The target is cytochrome C from Pseudomonadota: MGLRLVMQELGRDMQAVAGAISKEDWAMVAKLAPEIGRHAQPPAMEKMRIIKWVGKDAGQFRALDARVGQAADDMAAAASRGDGAETIRAFADVQQACLACHTQFRKPFVKHFYQRP

The starting antibody Fv, with each chain numbered sequentially: VH: EVQLQESGPSLVKPSQTLSLTCSVTGDSNIYPVDSWIRKFPGNKLEYMGYIDNDDYTGYHPSLKSRISITRDTSKNQYYLQLNSVTTEDTATYYCARYNLAYWGQGTSVTVSS VL: DIVLTQSPATLSVTPGDSVSLSCRASQSIYDGLHWYQQKSHESPRLLIKYTNSLFSGIPSRFSGSGSGTDFTLSINSVETEDFGMYFCQQAYNELYTFGGGTKLEIK

Structure prediction before any mutation:
Amino acid sequence: MGLRLVMQELGRDMQAVAGAISKEDWAMVAKLAPEIGRHAQPPAMEKMRIIKWVGKDAGQFRALDARVGQAADDMAAAASRGDGAETIRAFADVQQACLACHTQFRKPFVKHFYQRP
Amino acid sequence: EVQLQESGPSLVKPSQTLSLTCSVTGDSNIYPVDSWIRKFPGNKLEYMGYIDNDDYTGYHPSLKSRISITRDTSKNQYYLQLNSVTTEDTATYYCARYNLAYWGQGTSVTVSS
Amino acid sequence: DIVLTQSPATLSVTPGDSVSLSCRASQSIYDGLHWYQQKSHESPRLLIKYTNSLFSGIPSRFSGSGSGTDFTLSINSVETEDFGMYFCQQAYNELYTFGGGTKLEIK
Repeated sequence: MGLRLVMQELGRDMQAVAGAISKEDWAMVAKLAPEIGRHAQPPAMEKMRIIKWVGKDAGQFRALDARVGQAADDMAAAASRGDGAETIRAFADVQQACLACHTQFRKPFVKHFYQRP
Repeated sequence: EVQLQESGPSLVKPSQTLSLTCSVTGDSNIYPVDSWIRKFPGNKLEYMGYIDNDDYTGYHPSLKSRISITRDTSKNQYYLQLNSVTTEDTATYYCARYNLAYWGQGTSVTVSS
Repeated sequence: DIVLTQSPATLSVTPGDSVSLSCRASQSIYDGLHWYQQKSHESPRLLIKYTNSLFSGIPSRFSGSGSGTDFTLSINSVETEDFGMYFCQQAYNELYTFGGGTKLEIK
């Protein structure tokens, strides 16, 4: 699965979560949150390509990858409890984790591998 | 809600292998990062390493030749193995899950002849 | 290695005082700093994640600020249960490191 398709799937999932939150449908959020974690983290093959590209900065990339996974798990847990306030906080954490990863590595990676001068 | 519990020996002789188990209850996480941390006499904390949901490991460079972290997802457990211990490995050992948000109670390990 | 330097080493205050604890990183870690409290004979307790995100169940008198290399934990109106050790920890690199701690003690 290419990185562009992962980005498209993530966008659809984030829209679905936002909709479910607006309806106070915490069961739907709990169902969607694991899918966001899966889509927000690159597939194993793409992760290996990114790690190879970043070289000495692989430890920073792995920390960002872990941040995304934890934020998704937090959202699933809060939604499963029906805790709307904590679900909203965890959704913001997902967005912050994605932004940090995109800003520090994904955007430069896409530019480096898929956008030529 | 997530609970972690360390278990293992409190006394290990020099040159032996320290083996600890962390048992996790309370929820099934999809993206765990399962860590071991130790606190030396004098309150210095050292992050020893981790294992993630893809079985990738990262180890503190000073421990890399003698540390192993493994897991058994069917038991919701993960393990620390530290080979060739010395008295300098005397510490309180903690397991912690995921950004160090959830910690076990800690287990005191003394390395002494 | 990312070195975290905490200051002061000890801070003596009276309950009701407001305090700030400092953590300085040897390189930029962006927002990747957590704060922990540890009381005698207890495990560390996460207070603040990623600079300023208050962890669930932590009183709102705790707050965090900073970015890059300079970070601050603030406690507004210290309560008696707040005395103990405070550690910062970087989460910018997967091989986390901790500061040496600040002891908050009663004056």

All structures and binding effects here are computed predictions, not measurements.

Problem: Heavy Y56 rests on target M48 and R62, heavy Y98 on target Q70, and light Y50 on target R67. What happens with heavy Y to H at position 56, heavy Y to F at 98, and light Y to K at 50?

Solution: Predicted binding is greatly reduced, and no reliable pose emerges. A lysine beside R67 may be repelled, though any of the edits could be responsible.

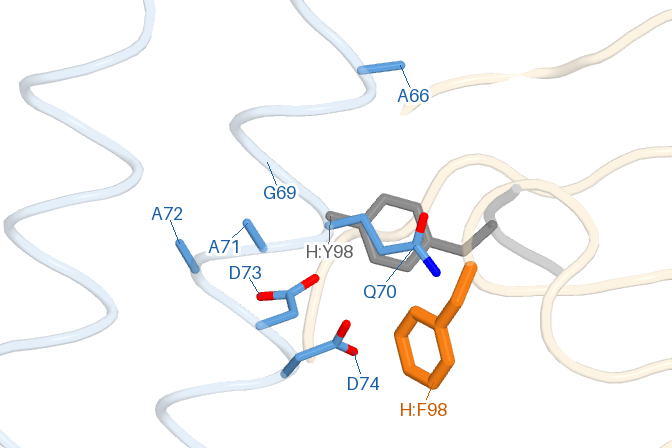
Heavy Y to F at 98, overlaid on the earlier pose near target Q70, with the old side chain gray, the new orange and target residues blue. Here and below, any dashes link polar atoms that lie close in one sampled model; the text goes by what most predictions agree on, which may be fewer bonds.

Problem: Heavy V33 touches target A66, while light K49 forms salt bridges with target D74 and D93. What about heavy V to F at position 33, light K to F at 49, and light Y to W at 50, against target R67?

Solution: Predicted affinity falls steeply, leaving the pose uncertain. Phenylalanine cannot replace the lysine's charge, and the larger rings may crowd the interface.

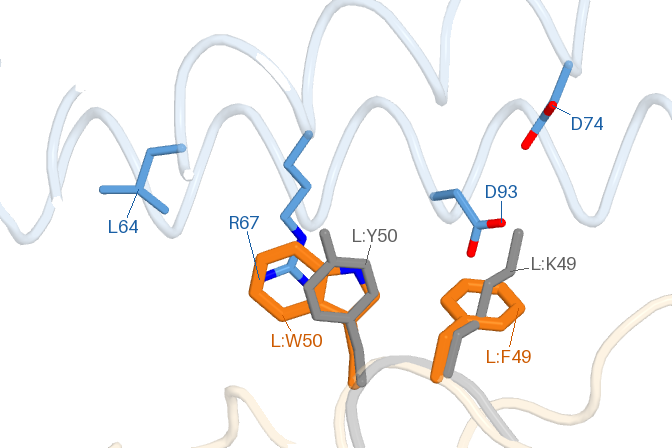
Light K to F at 49 and Y to W at 50, overlaid near target R67, D74 and D93.

Problem: Heavy P32 grazes target D73, and light Y30 and Y92 lie against target Q104 and Q60, respectively. How does the design fare with heavy P to K at position 32, light Y to N at 30, and light Y to F at 92?

Solution: Predicted binding is improved, making this the working design. F92 stays on Q60, while K32 and N30 find no lasting partner. The pose shifts: heavy Y50 and D52 reach target R62, and light N93 hydrogen bonds to Q60's backbone, though heavy I30 and Y31 lose hydrogen bonds. The gain may come from this repositioning.

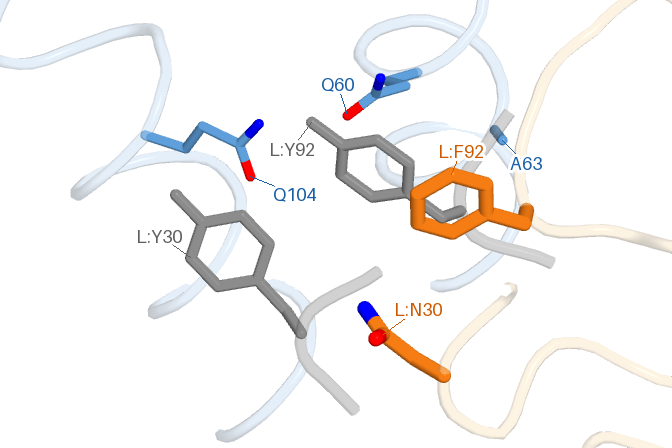
Light Y to F at 92 and Y to N at 30, with target Q60 and Q104.

Problem: Heavy N99 touches target A66, light F92 touches target Q60, and light E94 holds target G59 by the backbone and R62 by charge. What follows from heavy N to R at position 99, light F to Q at 92, and light E to I at 94?

Solution: The variant is predicted to weaken binding greatly and cannot be placed with confidence. Removing an acid and adding an arginine probably suits this basic patch poorly.

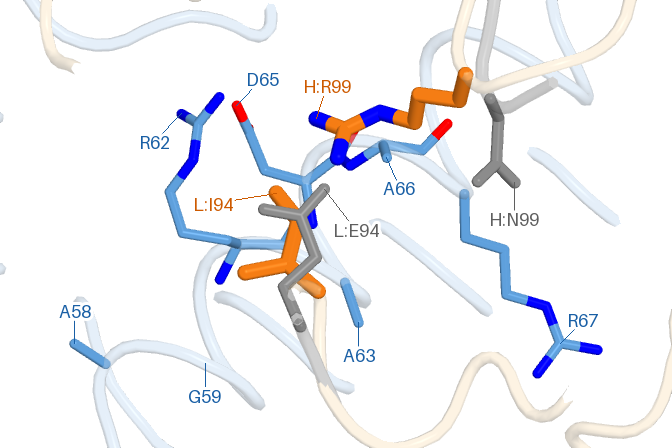
Light E to I at 94 and heavy N to R at 99, overlaid near target R62 and A66.

Problem: Heavy D54 pairs with target K47, and light L54 brushes target E86. What comes of heavy D to E at position 54, light L to A at 54, and light Y to R at 50, against target R67?

Solution: Predicted affinity drops sharply, with no dependable pose. Arginine facing arginine is one plausible cause.

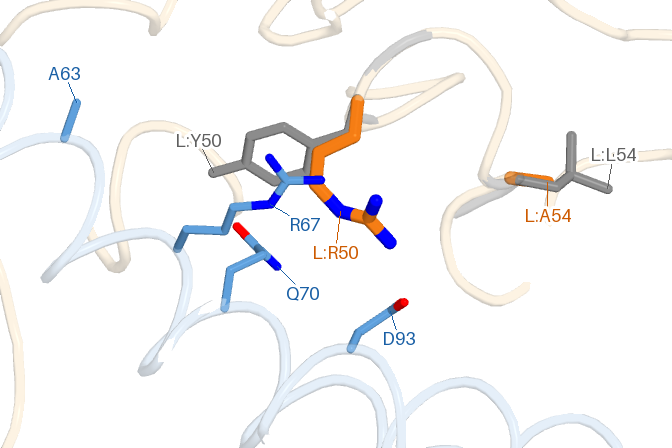
Light Y to R at 50 and L to A at 54, overlaid near target R67 and D93.

Problem: Light K49 pairs with target D74, light Y50 leans on target R67, and light Y96 skims target A63 and A66. What about light K to Q at position 49, Y to F at 50, and Y to E at 96?

Solution: Predicted binding is much reduced and the pose is unresolved. Losing the lysine's charge, or partly burying a glutamate, could explain it.

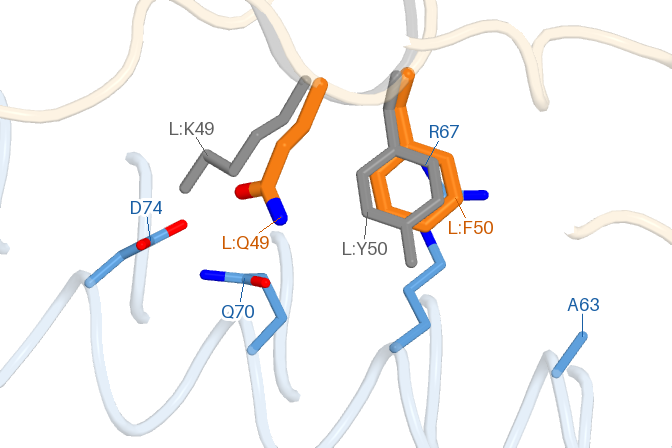
Light K to Q at 49 and Y to F at 50, overlaid near target R67 and D74.

Problem: Heavy V33 grazes target R62, heavy Y102 hydrogen bonds to target D73, and light D31 pairs with target R67. What happens with heavy V to A at position 33, heavy Y to F at 102, and light D to N at 31?

Solution: Predicted affinity falls a long way, and no trustworthy pose remains. The edits remove a hydroxyl and a charge that both had partners, but their separate costs are unknown.

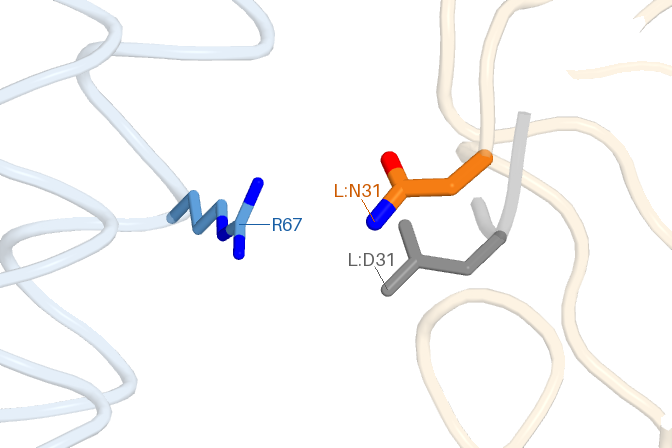
Light D to N at 31, with target R67.

Problem: Heavy Y31 sits on target Q41, while light D31 and E94 pair with target R67 and R62, respectively. How about heavy Y to F at position 31, light D to S at 31, and light E to D at 94?

Solution: Predicted binding is essentially unchanged, so the working design stays. F31 nestles among target P34, G37, R38 and their neighbours, D94 keeps the glutamate's contacts, and S31 loses R67. That salt bridge seems dispensable here, perhaps offset by the new packing.

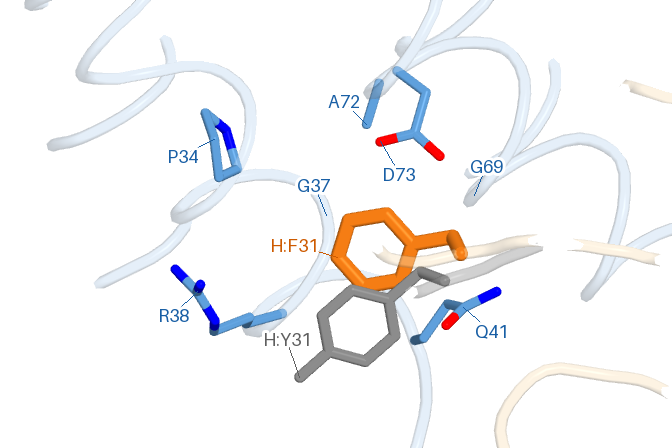
Heavy Y to F at 31 near target P34, R38 and Q41, with the old binder overlaid on the new pose.

Problem: Heavy I30 lightly touches target R38, and light D31 and Y50 both engage target R67. What follows from heavy I to V at position 30, light D to G at 31, and light Y to F at 50?

Solution: These edits are predicted to weaken binding severely, with no convincing pose. Altering both partners of R67 together may be too much.

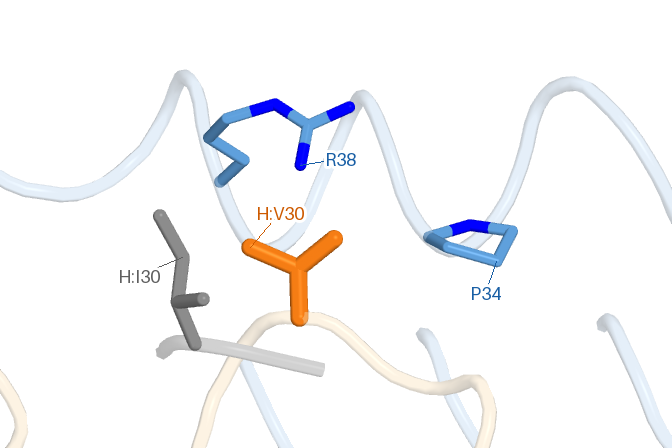
Heavy I to V at 30, overlaid near target P34 and R38.

Problem: Heavy N99 contacts target A66, light Y50 contacts target R67, and light N93 hydrogen bonds to target Q60's backbone. What about heavy N to S at position 99, light Y to L at 50, and light N to D at 93?

Solution: Predicted affinity plunges and the placement is uncertain. Leucine lacks a ring to stack on arginine, and aspartate cannot donate a side-chain hydrogen bond. Either could matter.

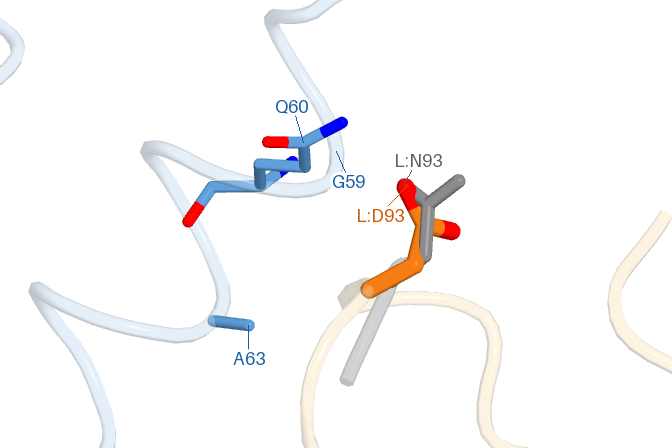
Light N to D at 93, with target G59 and Q60.

Problem: Heavy V33 skims target R62, heavy Y50 presses against it, and light S53 hydrogen bonds to target R89. What comes of heavy V to N at position 33, heavy Y to M at 50, and light S to R at 53?

Solution: Predicted affinity rises, and this becomes the working design. R53 forms a salt bridge with target D93, while N33 and M50 make only glancing contact. Heavy Y98 gains a backbone hydrogen bond to target Q70 as light N93 loses its bond to Q60. The new charge pair is a likely contributor, though it is not tested alone.

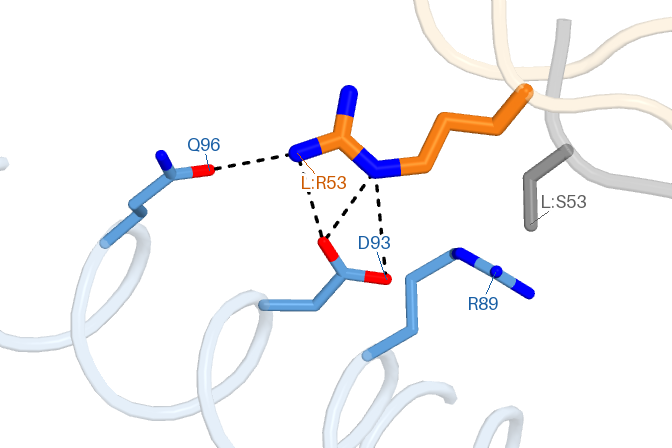
Light S to R at 53, with target R89 and D93.

Problem: Heavy D52 pairs with target K47, and light D31 and Y50 meet target R67. What happens with heavy D to E at position 52, light D to E at 31, and light Y to L at 50?

Solution: Predicted binding is greatly reduced, although all three new residues keep those partners. E52 comes close to the like-charged target D65, and heavy D54 loses K47. The longer acid may disturb this cluster of charges.

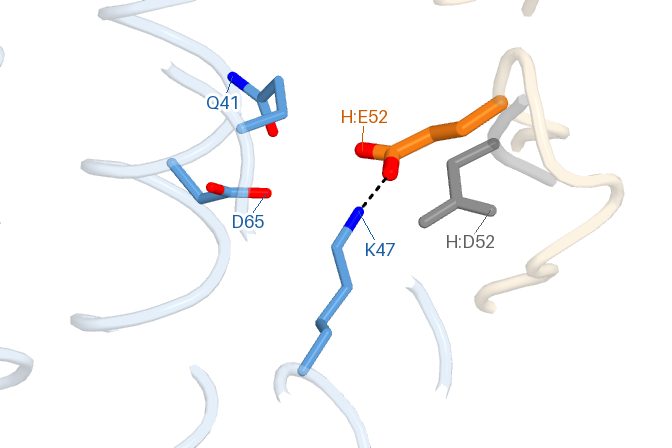
Heavy D to E at 52, with target K47 and D65.

Problem: Heavy I30 contacts target P34 and D73, heavy D52 pairs with target K47, and light E94 holds target G59 and R62. What about heavy I to R at position 30, heavy D to Y at 52, and light E to P at 94?

Solution: Predicted affinity falls sharply. The pose shifts, R30 has no stable contact, and Y52 lies on R62. The salt bridges from positions 52 and 94 vanish, and proline, lacking a backbone NH, loses the hydrogen bond to G59. These losses probably outweigh a new pairing of heavy D54 with R62.

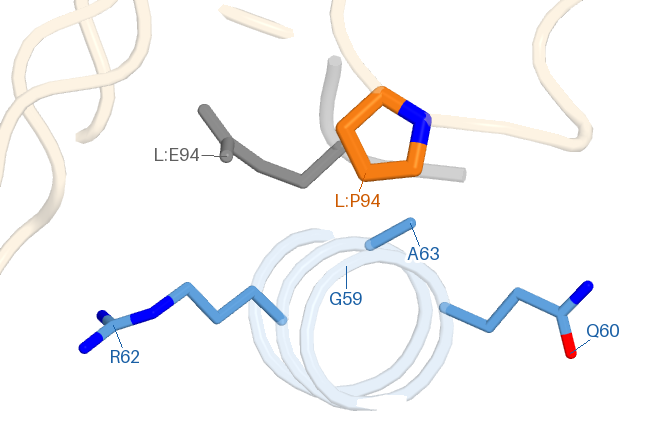
Light E to P at 94, with target G59 and R62.

Problem: Heavy I30 touches target P34 and D73, light F92 rests on target Q60, and light Y96 brushes target A63 and A66. How do heavy I to V at position 30, light F to L at 92, and light Y to F at 96 fare?

Solution: Predicted binding is reduced. V30 only grazes target R38, F96 loses contact, and L92 stays on Q60. Packing lost with nothing gained in return may be the reason.

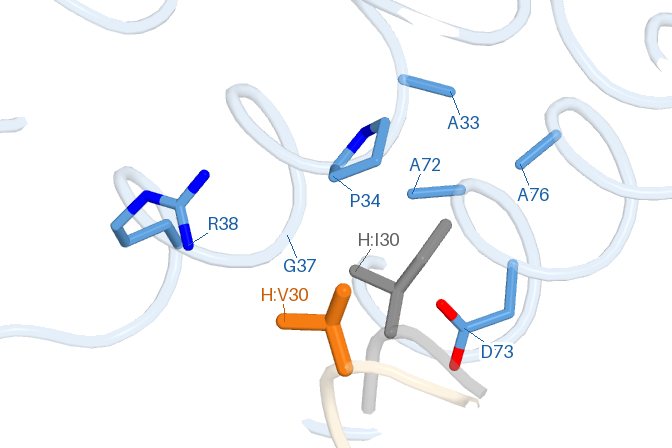
Heavy I to V at 30, with target P34, R38 and D73.

Problem: Heavy I30 and Y31 both make backbone hydrogen bonds to target D73, and heavy Y56 lies on target M48 and I51. What follows from heavy I to Y at position 30, Y to K at 31, and Y to L at 56?

Solution: The variant is predicted to strengthen binding and becomes the working design. Y30 and K31 make no lasting contact, but heavy K32 now pairs with D73. L56 fits against target K47 and M48, and its backbone and that of heavy T57 hydrogen bond to target R62, which loses its salt bridge to light E94. Light Y50 adds a hydrogen bond to target Q70. The smaller leucine may let its loop settle closer.

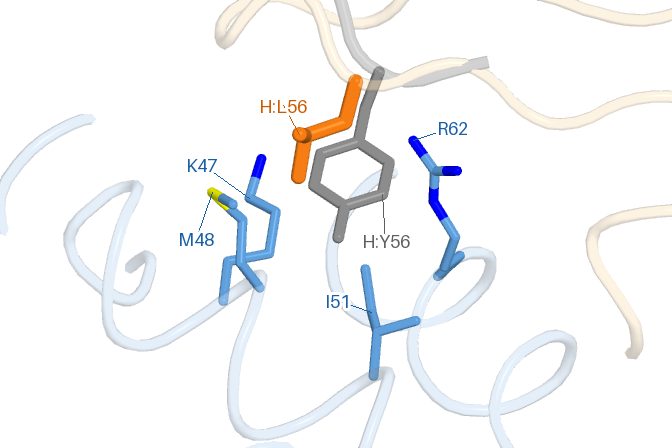
Heavy Y to L at 56, with target K47, M48 and R62.

Problem: Heavy K32 pairs with target D73, heavy L56 contacts target K47, M48 and R62, and light F92 touches target Q60. What about heavy K to P at position 32, heavy L to Y at 56, and light F to Y at 92?

Solution: Predicted affinity falls. Y92 adds a hydrogen bond to Q60 and light E94 pairs with R62 again, but P32 loses D73 and the heavy backbone bonds to R62 disappear. The losses apparently count for more.

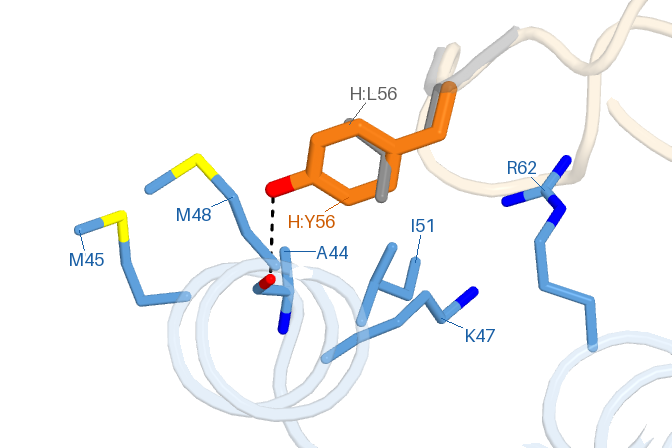
Heavy L to Y at 56, with target K47, M48 and R62.

Problem: Heavy M50 skims target R62, heavy D54 pairs with target K47, and heavy L56 sits on target K47 and M48. What happens with heavy M to Y at position 50, D to S at 54, and L to Y at 56?

Solution: Predicted binding is reduced. S54 loses contact and both tyrosines merely brush R62. The backbone bonds to R62 again disappear, suggesting that tyrosine at 56 hinders them, although the missing acid may also contribute.

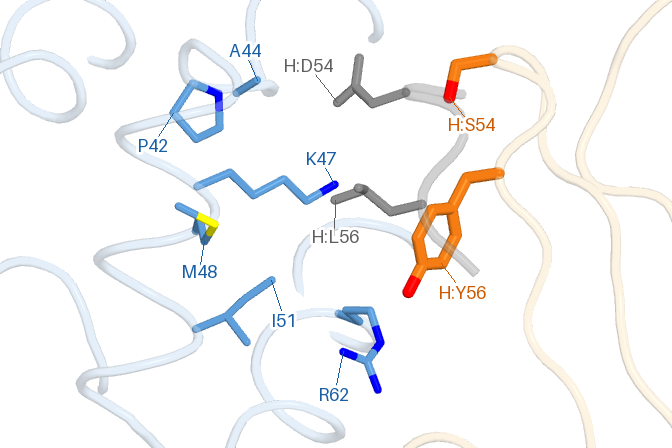
Heavy L to Y at 56 and D to S at 54, with target K47, M48 and R62.

The best design carries heavy Y30, K31, K32, N33, M50 and L56, and light N30, R53 and F92. It has a confidently modelled interface and much stronger predicted binding than the start.

Its sequence is: VH: EVQLQESGPSLVKPSQTLSLTCSVTGDSNYKKNDSWIRKFPGNKLEYMGMIDNDDLTGYHPSLKSRISITRDTSKNQYYLQLNSVTTEDTATYYCARYNLAYWGQGTSVTVSS VL: DIVLTQSPATLSVTPGDSVSLSCRASQSINDGLHWYQQKSHESPRLLIKYTNRLFSGIPSRFSGSGSGTDFTLSINSVETEDFGMYFCQQAFNELYTFGGGTKLEIK

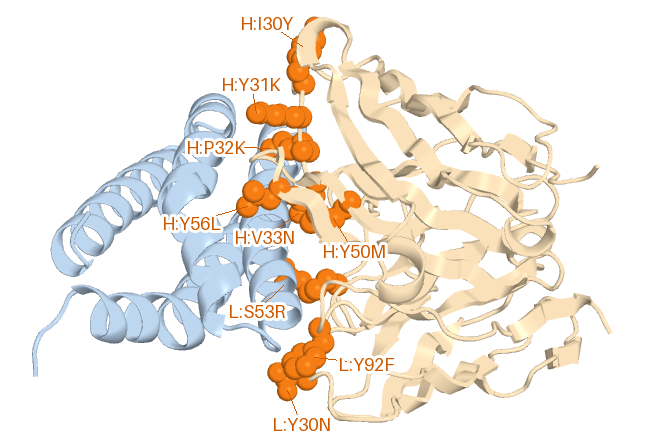
The final complex, with the target pale blue, the binder pale orange and side chains that differ from the start as orange spheres.

For this target, the predictions favor matched charges along its helices. Short acids at heavy 52 and 54 serve target K47, with D52 also reaching R62. Basic residues meet the target's acids: heavy K32 with D73, light K49 with D74, and light R53 with E86 and D93, despite nearby R89. Light D31 pairs with target R67, though serine is tolerated in one combination.

They also favor leucine at heavy 56 against target M48, tyrosine at light 50 against target R67 and Q70, phenylalanine at light 92 on target Q60, and an acid at light 94 whose backbone can bond to target G59. The edits to avoid are replacing light Y50 or K49, lengthening the heavy acids, and putting proline at light 94. Each accompanies large predicted losses, though always alongside other edits.